# Nanobody swaps against a BLUF domain-containing protein from Jiella

The target is a BLUF domain-containing protein from Jiella.

Target sequence: MRHISYTSMANELTQDEFSGILAHARQANEERQICGAIAFDGRMITQILQGPATEVDELYLRIQSDRRHTGVVLQSRADIDASQFEGFGLTRMTPSDLFMIAMTIEERYGAGDSSAVPLFGRVS

Starting nanobody, numbered sequentially along the chain: QVQLVESGGGLVQPGGSLRLSCVDSRSNVIPLSRNWYRQAPGKERELVAALDLLDRATYADSVKGRFTISRDNAKNTVYLQMRDLKPEDTAVYYCNLRLGSYEPNNPWGQGTQVTVSS

Predicted structure:
């Protein structure tokens, strides 16, 4: 299955709008067997998505074109044997915390040649 | 809302075993970690065991090798398996969720008493 994470900017997104996005995403992701988590701090979003590779990749294309946020950056991508999430849900973690979890998942559970690649955004 | 209920406490002799359970009956938020704390009479509450989102366990030095934390996601339950119990393990045991790094309102259970006495 596919693991991805991204971050984006949603400075103008209200709590009511975010709640509506979350409810819709939960239902749509469940129908496509997509699990994961989303964190929002009122300014930034980080999201983890895990599921069938074609479903996850298609969903990511729709996320990139969604006008409710900008500056979508893919932060991790790997193939994994199993999801670390039982469903899709909100977390009270910061976007940075969820990003670190996503990178840890890629490093520990990612299949293939993701050997020792430094975390994105390290001082370099 | 998250509501946590502990069970499995009781009276046990030194060297005995107990398994504590904590059921999260209404979880709709993914926690950063699931934790067991304990508080002995006249002492401050202390962390005993923690299980993070990726199932990595950490333990207080005083319980390493004797206690094991685990979970069953299908039952929304976290466990604390306690073996080789000692009188100093006597305390009220609480389960707790840490919802995020800066979250001030983390849910707690009401506690279950463990008494180790000969």
């Amino acid at each position: 299955m596919r693991h991805i994470s991204y971050t984006s900017m949603a400075n103008e997104l209200t709590q009511d709008e975010f709640s509506g996005i979350l409810a819709h995403a939960r239902q749509a992701n469940e129908e496509r067997q997509i699990c994961g988590a989303i964190a929002f701090d009122g300014r930034m979003i980080t999201q983890i998505l895990q599921g069938p590779a074609t479903e996850v990749d298609e969903l990511y294309l729709r996320i990139q074109s969604d006008r409710r946020h900008t500056g979508v950056v893919l932060q991790s991508r790997a193939d994994i044997d199993a999801s670390q999430f039982e469903g899709f849900g909100l977390t009270r973690m910061t976007p940075s915390d969820l990003f670190m979890i996503a990178m840890t998942i890629e490093e520990r559970y990612g299949a293939g040649d993701s050997s020792a690649v430094p975390l994105f955004g390290r001082v370099s | 809302q998250v509501q946590l209920v502990e069970s499995g406490g009781g009276l046990v002799q030194p060297g005995g075993s107990l398994r504590l359970s904590c059921v999260d009956s209404r979880s709709n938020v993914i926690p950063l970690s699931r934790n067991w704390y304990r508080q002995a009479p006249g002492k401050e509450r202390e962390l005993v065991a923690a299980l993070d989102l990726l199932d990595r366990a950490t333990y207080a030095d005083s319980v390493k090798g004797r206690f094991t934390i685990s979970r069953d996601n299908a039952k929304n339950t976290v466990y604390l398996q306690m073996r080789d119990l000692k009188p100093e393990d006597t305390a009220v045991y609480y389960c707790n969720l840490r919802l995020g790094s800066y979250e001030p309102n983390n849910p707690w259970g009401q506690g279950t008493q463990v008494t180790v006495s000969s």

All structures and outcomes here are computed predictions, and none has been checked by experiment.

## R56Q/G100L

The candidate ranks far worse than the starting design. In CDR2, Arg56 lies against the target's Arg108 despite their like charges, while Gly100 in CDR3 only grazes target Arg92 and Met93. Glutamine should relieve the repulsion, whereas leucine adds bulk and restricts the backbone. The pair yields no reliable binding pose, so neither swap can be judged separately.

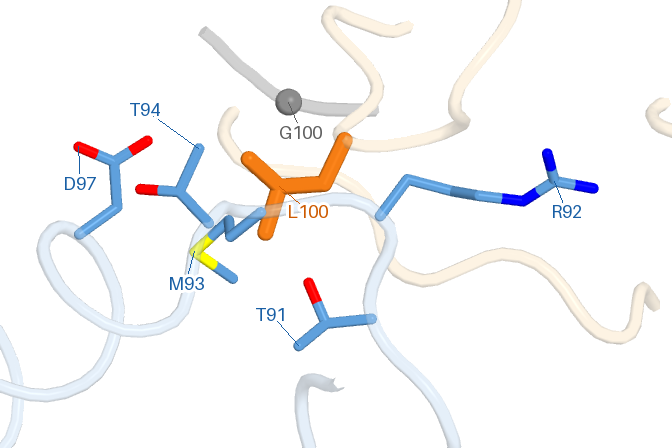
G100L overlaid on the earlier pose near target Arg92 and Met93, with the old side chain gray, the new one orange and target residues blue. Each close-up shows one of several predicted models, with close polar atoms joined by dashes; the text counts only contacts that most of the models share.

## I30E/Y102G

Predicted binding is much weaker, and the nanobody cannot be placed with confidence. Ile30 in CDR1 nestles against target Ala37 and Gly89, and its backbone hydrogen-bonds to Leu90 and Thr91. Glutamate would bring a charge into this largely nonpolar spot. Glycine also removes the CDR3 ring that rests on target Thr94, so either change could be responsible.

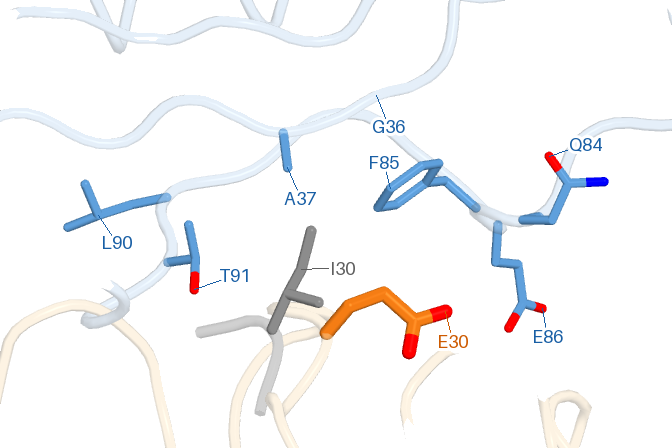
I30E overlaid on the earlier pose near target Ala37, Leu90 and Thr91.

## L53F/S101T

This pair ranks far below the starting design. Leu53 in CDR2 sits against the target's hydrophobic Phe85 and Ile101, and Ser101 in CDR3 hydrogen-bonds to target Asp97. Both swaps keep the general chemistry but add bulk. Crowding is plausible, though there is no dependable pose in which to check it.

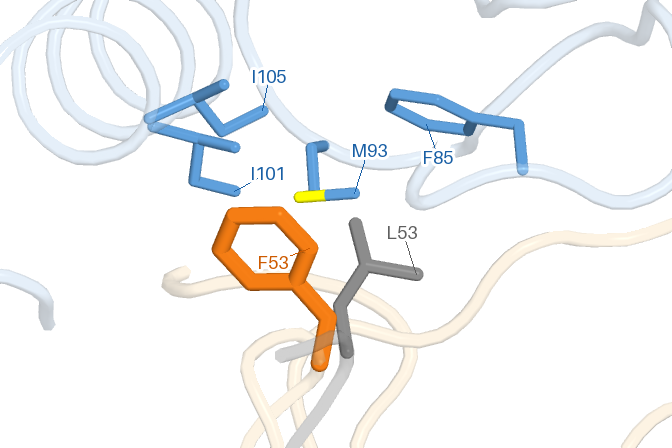
L53F beside target Phe85, Met93, Ile101 and Ile105.

## L53V/L54Y

The ranking falls steeply with these neighbouring CDR2 swaps. Valine shortens the reach toward target Phe85 and Ile101, while tyrosine puts a large ring where Leu54 meets target Gln84, Thr104 and Ile105. The pose is uncertain, perhaps because this surface suits the shape of the paired leucines.

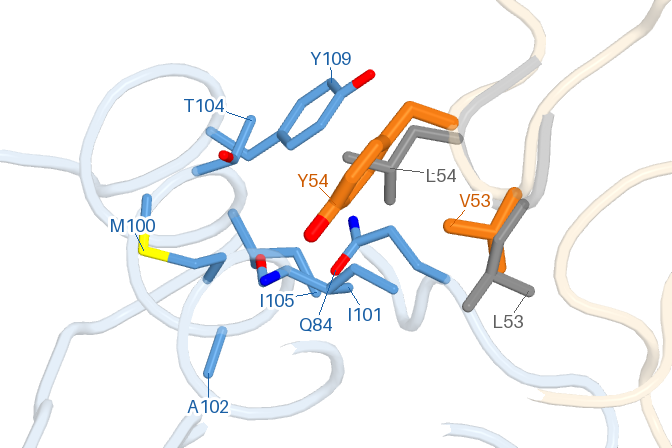
L54Y and L53V overlaid on the earlier pose near target Gln84, Ile101, Thr104 and Ile105.

## L32W/Y102F

Predicted binding is essentially unchanged, and the starting design stays. Trp32 in CDR1 keeps leucine's contact with target Met93 and extends to Asp97. Phe102 rests on target Thr94 just as tyrosine does, suggesting that the hydroxyl adds little. Elsewhere, the Asn28 backbone bonds to target Arg26 and Leu54 reaches target Ile101, but these extra contacts bring no net gain.

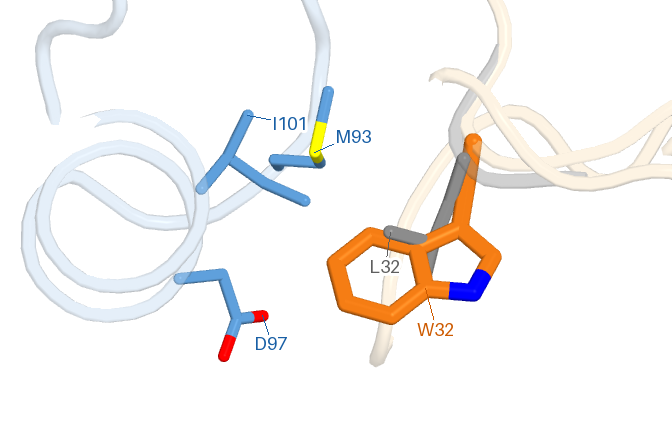
L32W beside target Met93, Asp97 and Ile101.

## L54A/E103P

This candidate ranks much worse and has no trustworthy pose. Alanine removes most of the side chain that covers target Gln84, Thr104 and Ile105. Glu103 in CDR3 makes only glancing contact with target Arg92, but proline removes its charge and constrains the loop. Lost hydrophobic contact and altered loop shape are both possible causes.

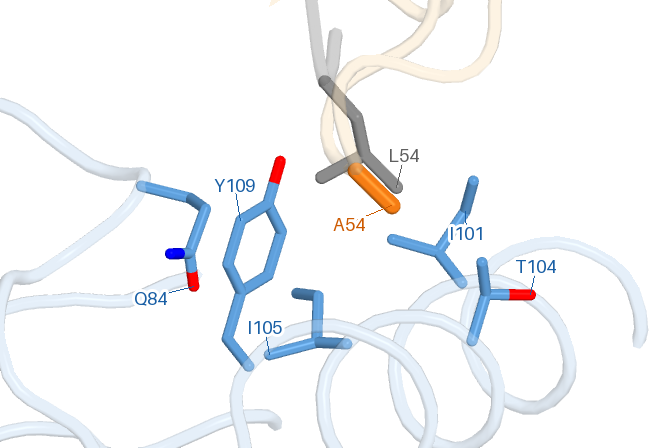
L54A beside target Gln84, Thr104 and Ile105.

## V29Y/R56Y

Predicted binding is stronger, making this the best design so far. Val29 in CDR1 hardly reaches target Leu90, Thr91 and Arg92, whereas Tyr29 lies along that stretch and hydrogen-bonds to Arg92. Tyr56 only brushes target Arg108, but the like-charge pairing is gone. The binder's Glu103 also settles against Arg92. Better coverage and reduced repulsion may both help, and both swaps carry forward.

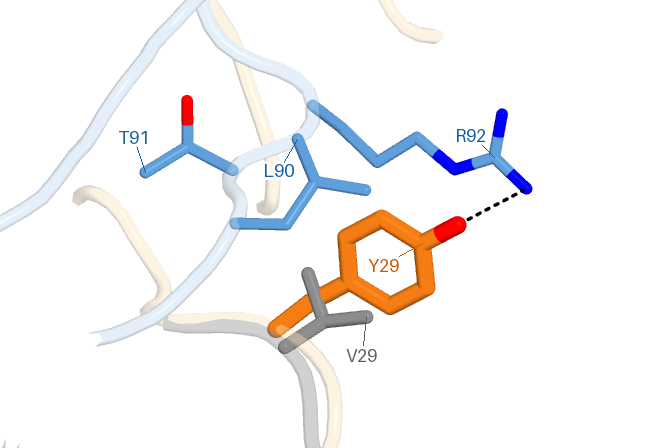
V29Y beside target Leu90, Thr91 and Arg92.

## Y102L

On its own, this swap ranks better and joins V29Y/R56Y in the best design so far. Tyr102 by now only skims target Thr94. Leu102 contacts target Asp41, Arg92, Met93 and Thr94 in a shifted pose, and forms backbone hydrogen bonds with Arg92.

The binder's Leu99 also pairs its backbone with Arg92, and the backbones of Asn28 and Ile30 bond to target Arg26 and Thr91, respectively. In exchange, Tyr29 loses its Thr91 contact and Arg92 hydrogen bond, and Ser101 loses a backbone bond to Asp97. The smaller, branched side chain probably lets CDR3 lie closer to the target's backbone.

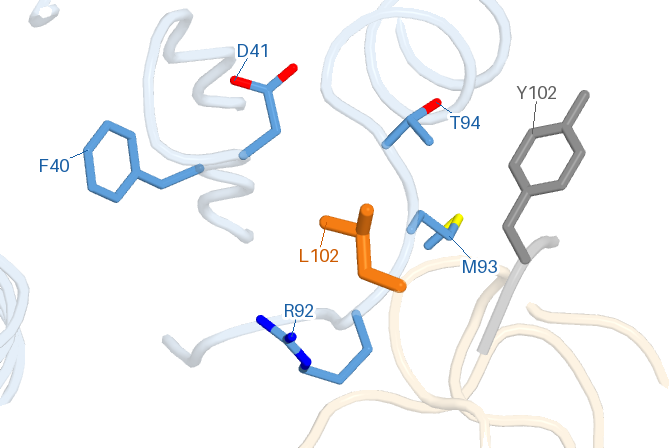
Y102L near target Asp41, Arg92, Met93 and Thr94, with the old binder overlaid on the new pose.

## Y29L/L99D

The candidate ranks far worse than the best design so far. Leu29 retains tyrosine's contacts with target Leu90 and Arg92. In CDR3, Asp99 forms a salt bridge with Arg92, but its backbone now pairs with Met93. The pose shifts, bringing Leu32 and Asp52 against target Leu119, while Ser101 and Leu102 lose their backbone bonds to Arg92. The new contacts apparently do not make up for the rearrangement.

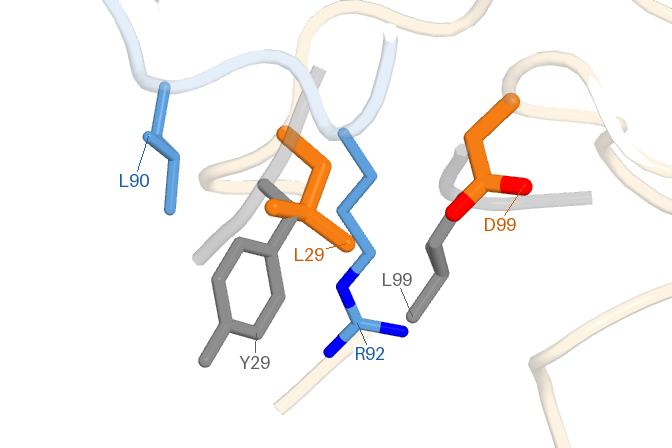
L99D and Y29L beside target Leu90 and Arg92.

## L99I/S101G

These CDR3 swaps weaken predicted binding sharply and leave the pose unresolved. In the best design so far, both Leu99 and Ser101 make backbone hydrogen bonds with target Arg92. Isoleucine branches closer to the backbone and glycine adds flexibility, so either could disturb the loop shape that supports those bonds.

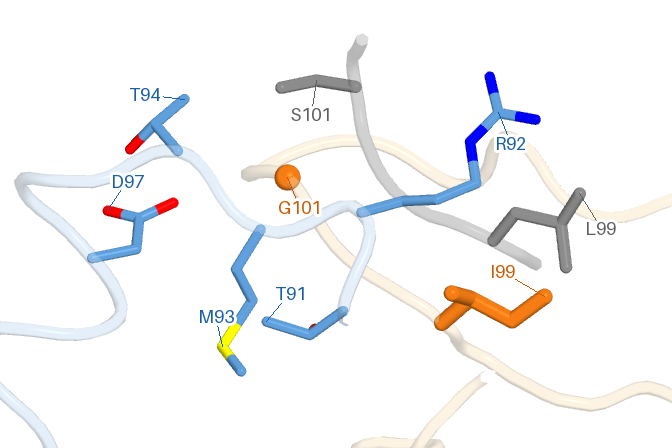
L99I and S101G beside the target stretch from Thr91 to Thr94, and Asp97.

## Y29F

Removing just the hydroxyl makes the design rank far worse. Phe29 still lies against target Leu90 and Arg92, yet binder residues 99, 101 and 102 lose their backbone pairing with Arg92, and Ser101 bonds to target Asp97 instead. Tyr29 has no hydrogen bond to the target in the best design so far, so its own contacts do not explain why the hydroxyl matters.

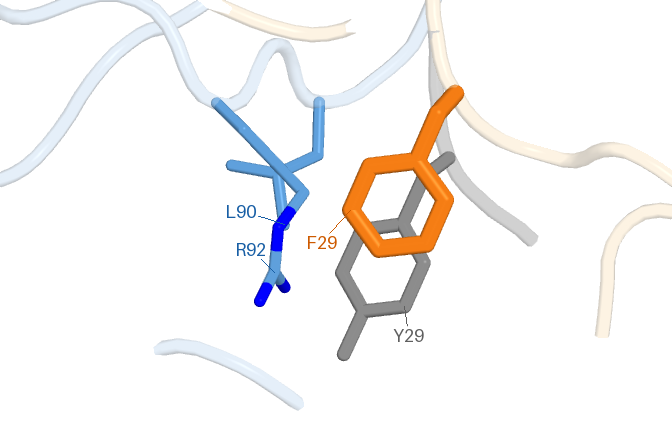
Y29F beside target Leu90 and Arg92.

## Y29E/L102R

Predicted binding drops a long way with this charged pair. Glu29 forms a salt bridge with target Arg92 but gives up Leu90. Arg102 keeps only Thr94 of leucine's target contacts. Leu99 and Ser101 lose their backbone bonds to Arg92, and Asn28 loses its bond to target Arg26. A salt bridge seems a poor trade for that close fit, although the swaps are not separated.

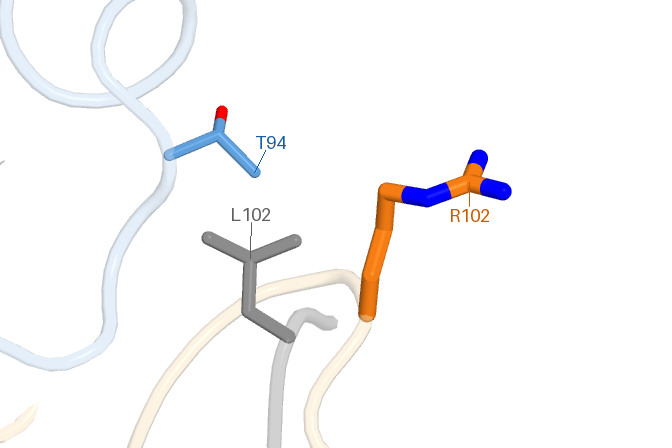
L102R near target Thr94, with the old binder overlaid on the new pose.

## D52N/L102Y

This candidate ranks well below the best design so far, a large drop. Neither Asp52 nor Asn52 in CDR2 contacts the target consistently. The restored Tyr102 touches only target Thr94, and the backbone bonds of Asn28, Ile30 and Leu99 to target Arg26, Thr91 and Arg92 disappear as Ser101 returns to Asp97. This largely undoes the changes seen with Y102L, though D52N may add to the loss.

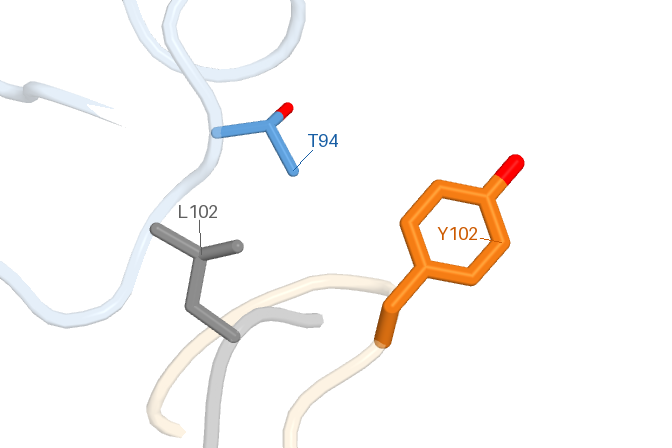
L102Y near target Thr94, with the old binder overlaid on the new pose.

## N28E/L54W

The result is much weaker predicted binding. In CDR1, Glu28 trades asparagine's backbone bond to target Arg26 for one to Leu90. Trp54 keeps target Thr104 and Ile105 and adds Ile101 and Tyr109, but leaves Gln84. Its neighbour Leu53 loses target Phe85, suggesting that the large ring displaces CDR2. The glutamate's share in the outcome is unknown.

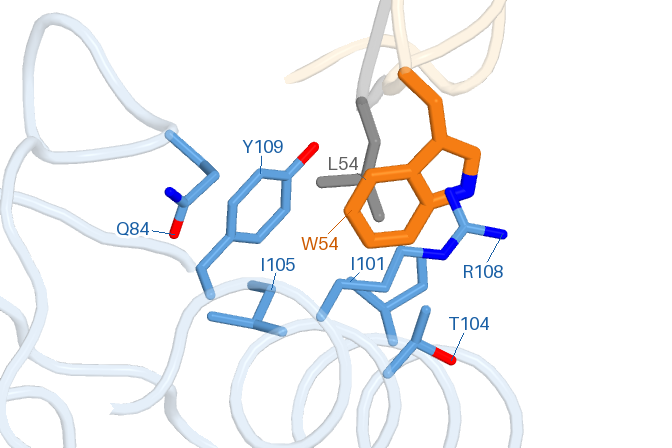
L54W beside target Gln84, Ile101, Thr104, Ile105 and Tyr109.

## L102F

Phenylalanine ranks worse than leucine here. It scarcely reaches target Thr94 and loses leucine's other contacts, including the backbone bonds with Arg92. The pose shifts, letting Leu32 meet target Phe120 and Asp52 bond to the Leu119 backbone, while Asn28, Ile30 and Leu99 lose backbone bonds. Since tyrosine also makes little contact here, shape appears to matter more than hydrophobicity alone.

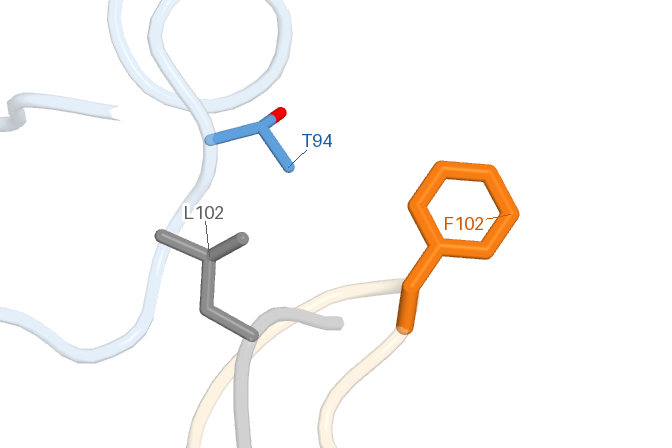
L102F near target Thr94, with the old binder overlaid on the new pose.

## N28M/S101R

The pair ranks better and becomes the best design so far. Met28 gives up the backbone bond to target Arg26 and only lightly touches Arg26 and Leu90. Arg101 loses serine's backbone bond to target Arg92, but forms a salt bridge with Asp97 and lies against Phe120.

Leu99 also loses its backbone bond to Arg92, while Leu32 gains target Phe120 and Asp52 engages Leu119. Arginine's reach and charge offer a plausible explanation, but neither swap is tested alone.

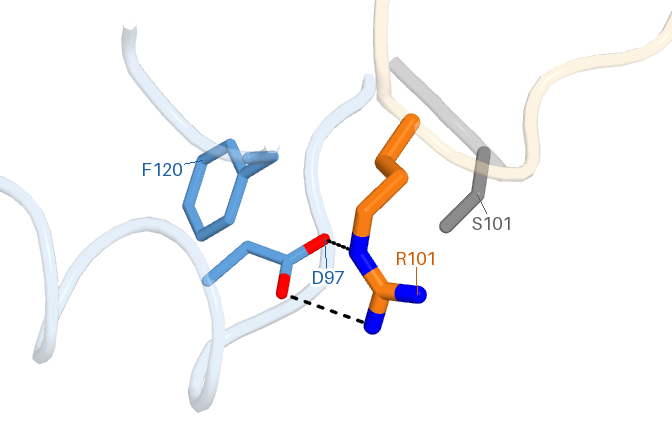
S101R near target Asp97 and Phe120, with the old binder overlaid on the new pose.

## Y29I/E103D

Predicted binding weakens, so the best design so far is retained. Ile29 contacts target Leu90 but misses Arg92. Asp103 preserves glutamate's salt bridge with Arg92 while losing the close side-chain contact. Although Ile30 gains contact with target Thr91, the shorter replacements leave Arg92 less covered, which may account for the decline.

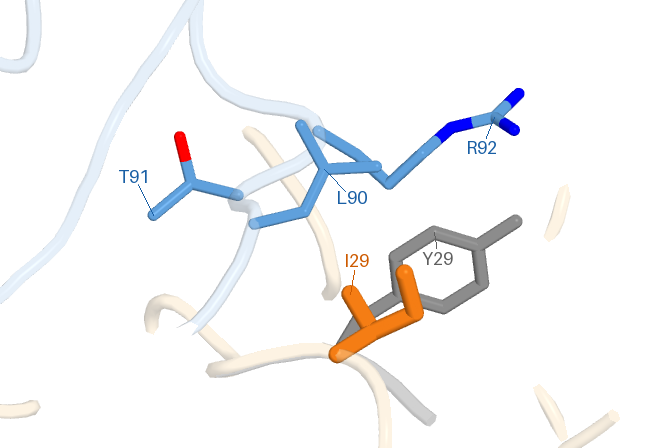
Y29I beside target Leu90, Thr91 and Arg92.

## What the predictions favor

The best design overall carries N28M/V29Y/R56Y/S101R/Y102L. It ranks far better than the start, and its interface is predicted with confidence.

Final sequence: QVQLVESGGGLVQPGGSLRLSCVDSRSMYIPLSRNWYRQAPGKERELVAALDLLDYATYADSVKGRFTISRDNAKNTVYLQMRDLKPEDTAVYYCNLRLGRLEPNNPWGQGTQVTVSS

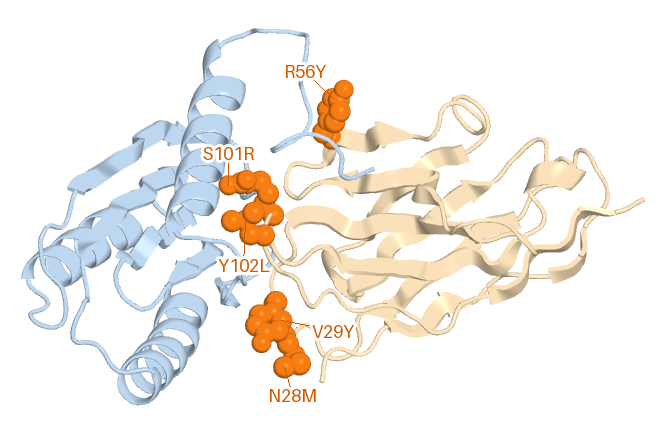
The final complex, with the target pale blue, the binder pale orange and side chains that differ from the start shown as orange spheres.

The predictions favor a binder that covers the target's Leu90 to Met93 stretch. Tyr29 lies against Leu90 and Arg92, and every candidate replacing it ranks worse. Hydrophobic Ile30 contacts target Ala37, Phe85 and Gly89 and pairs its backbone with Leu90. Leu99 and the acidic Glu103 also meet Arg92, the latter through a salt bridge. At binder position 102, leucine is preferred to an aromatic ring, although it is not among the final pose's main contacts.

Medium-sized hydrophobic side chains appear to suit the adjoining surface. Leu53 meets target Phe85 and Ile101, Leu54 meets Gln84, Thr104, Ile105 and Leu119, and Leu32 meets Met93, Leu119 and Phe120. A long, positive side chain at binder position 101 reaches target Asp97 and Phe120. Around the edges, the binder's Asp52 bonds to the Leu119 backbone, uncharged Tyr56 covers target Ala116 to Pro118, Thr58 touches Arg122, and framework Asn73 touches Glu86.

The rankings argue against resizing the leucines at 53 and 54 or putting a charge at 30, though that evidence comes from paired swaps. They also argue against dropping the Tyr29 hydroxyl, and against adding a salt bridge to target Arg92 at the expense of the surrounding fit.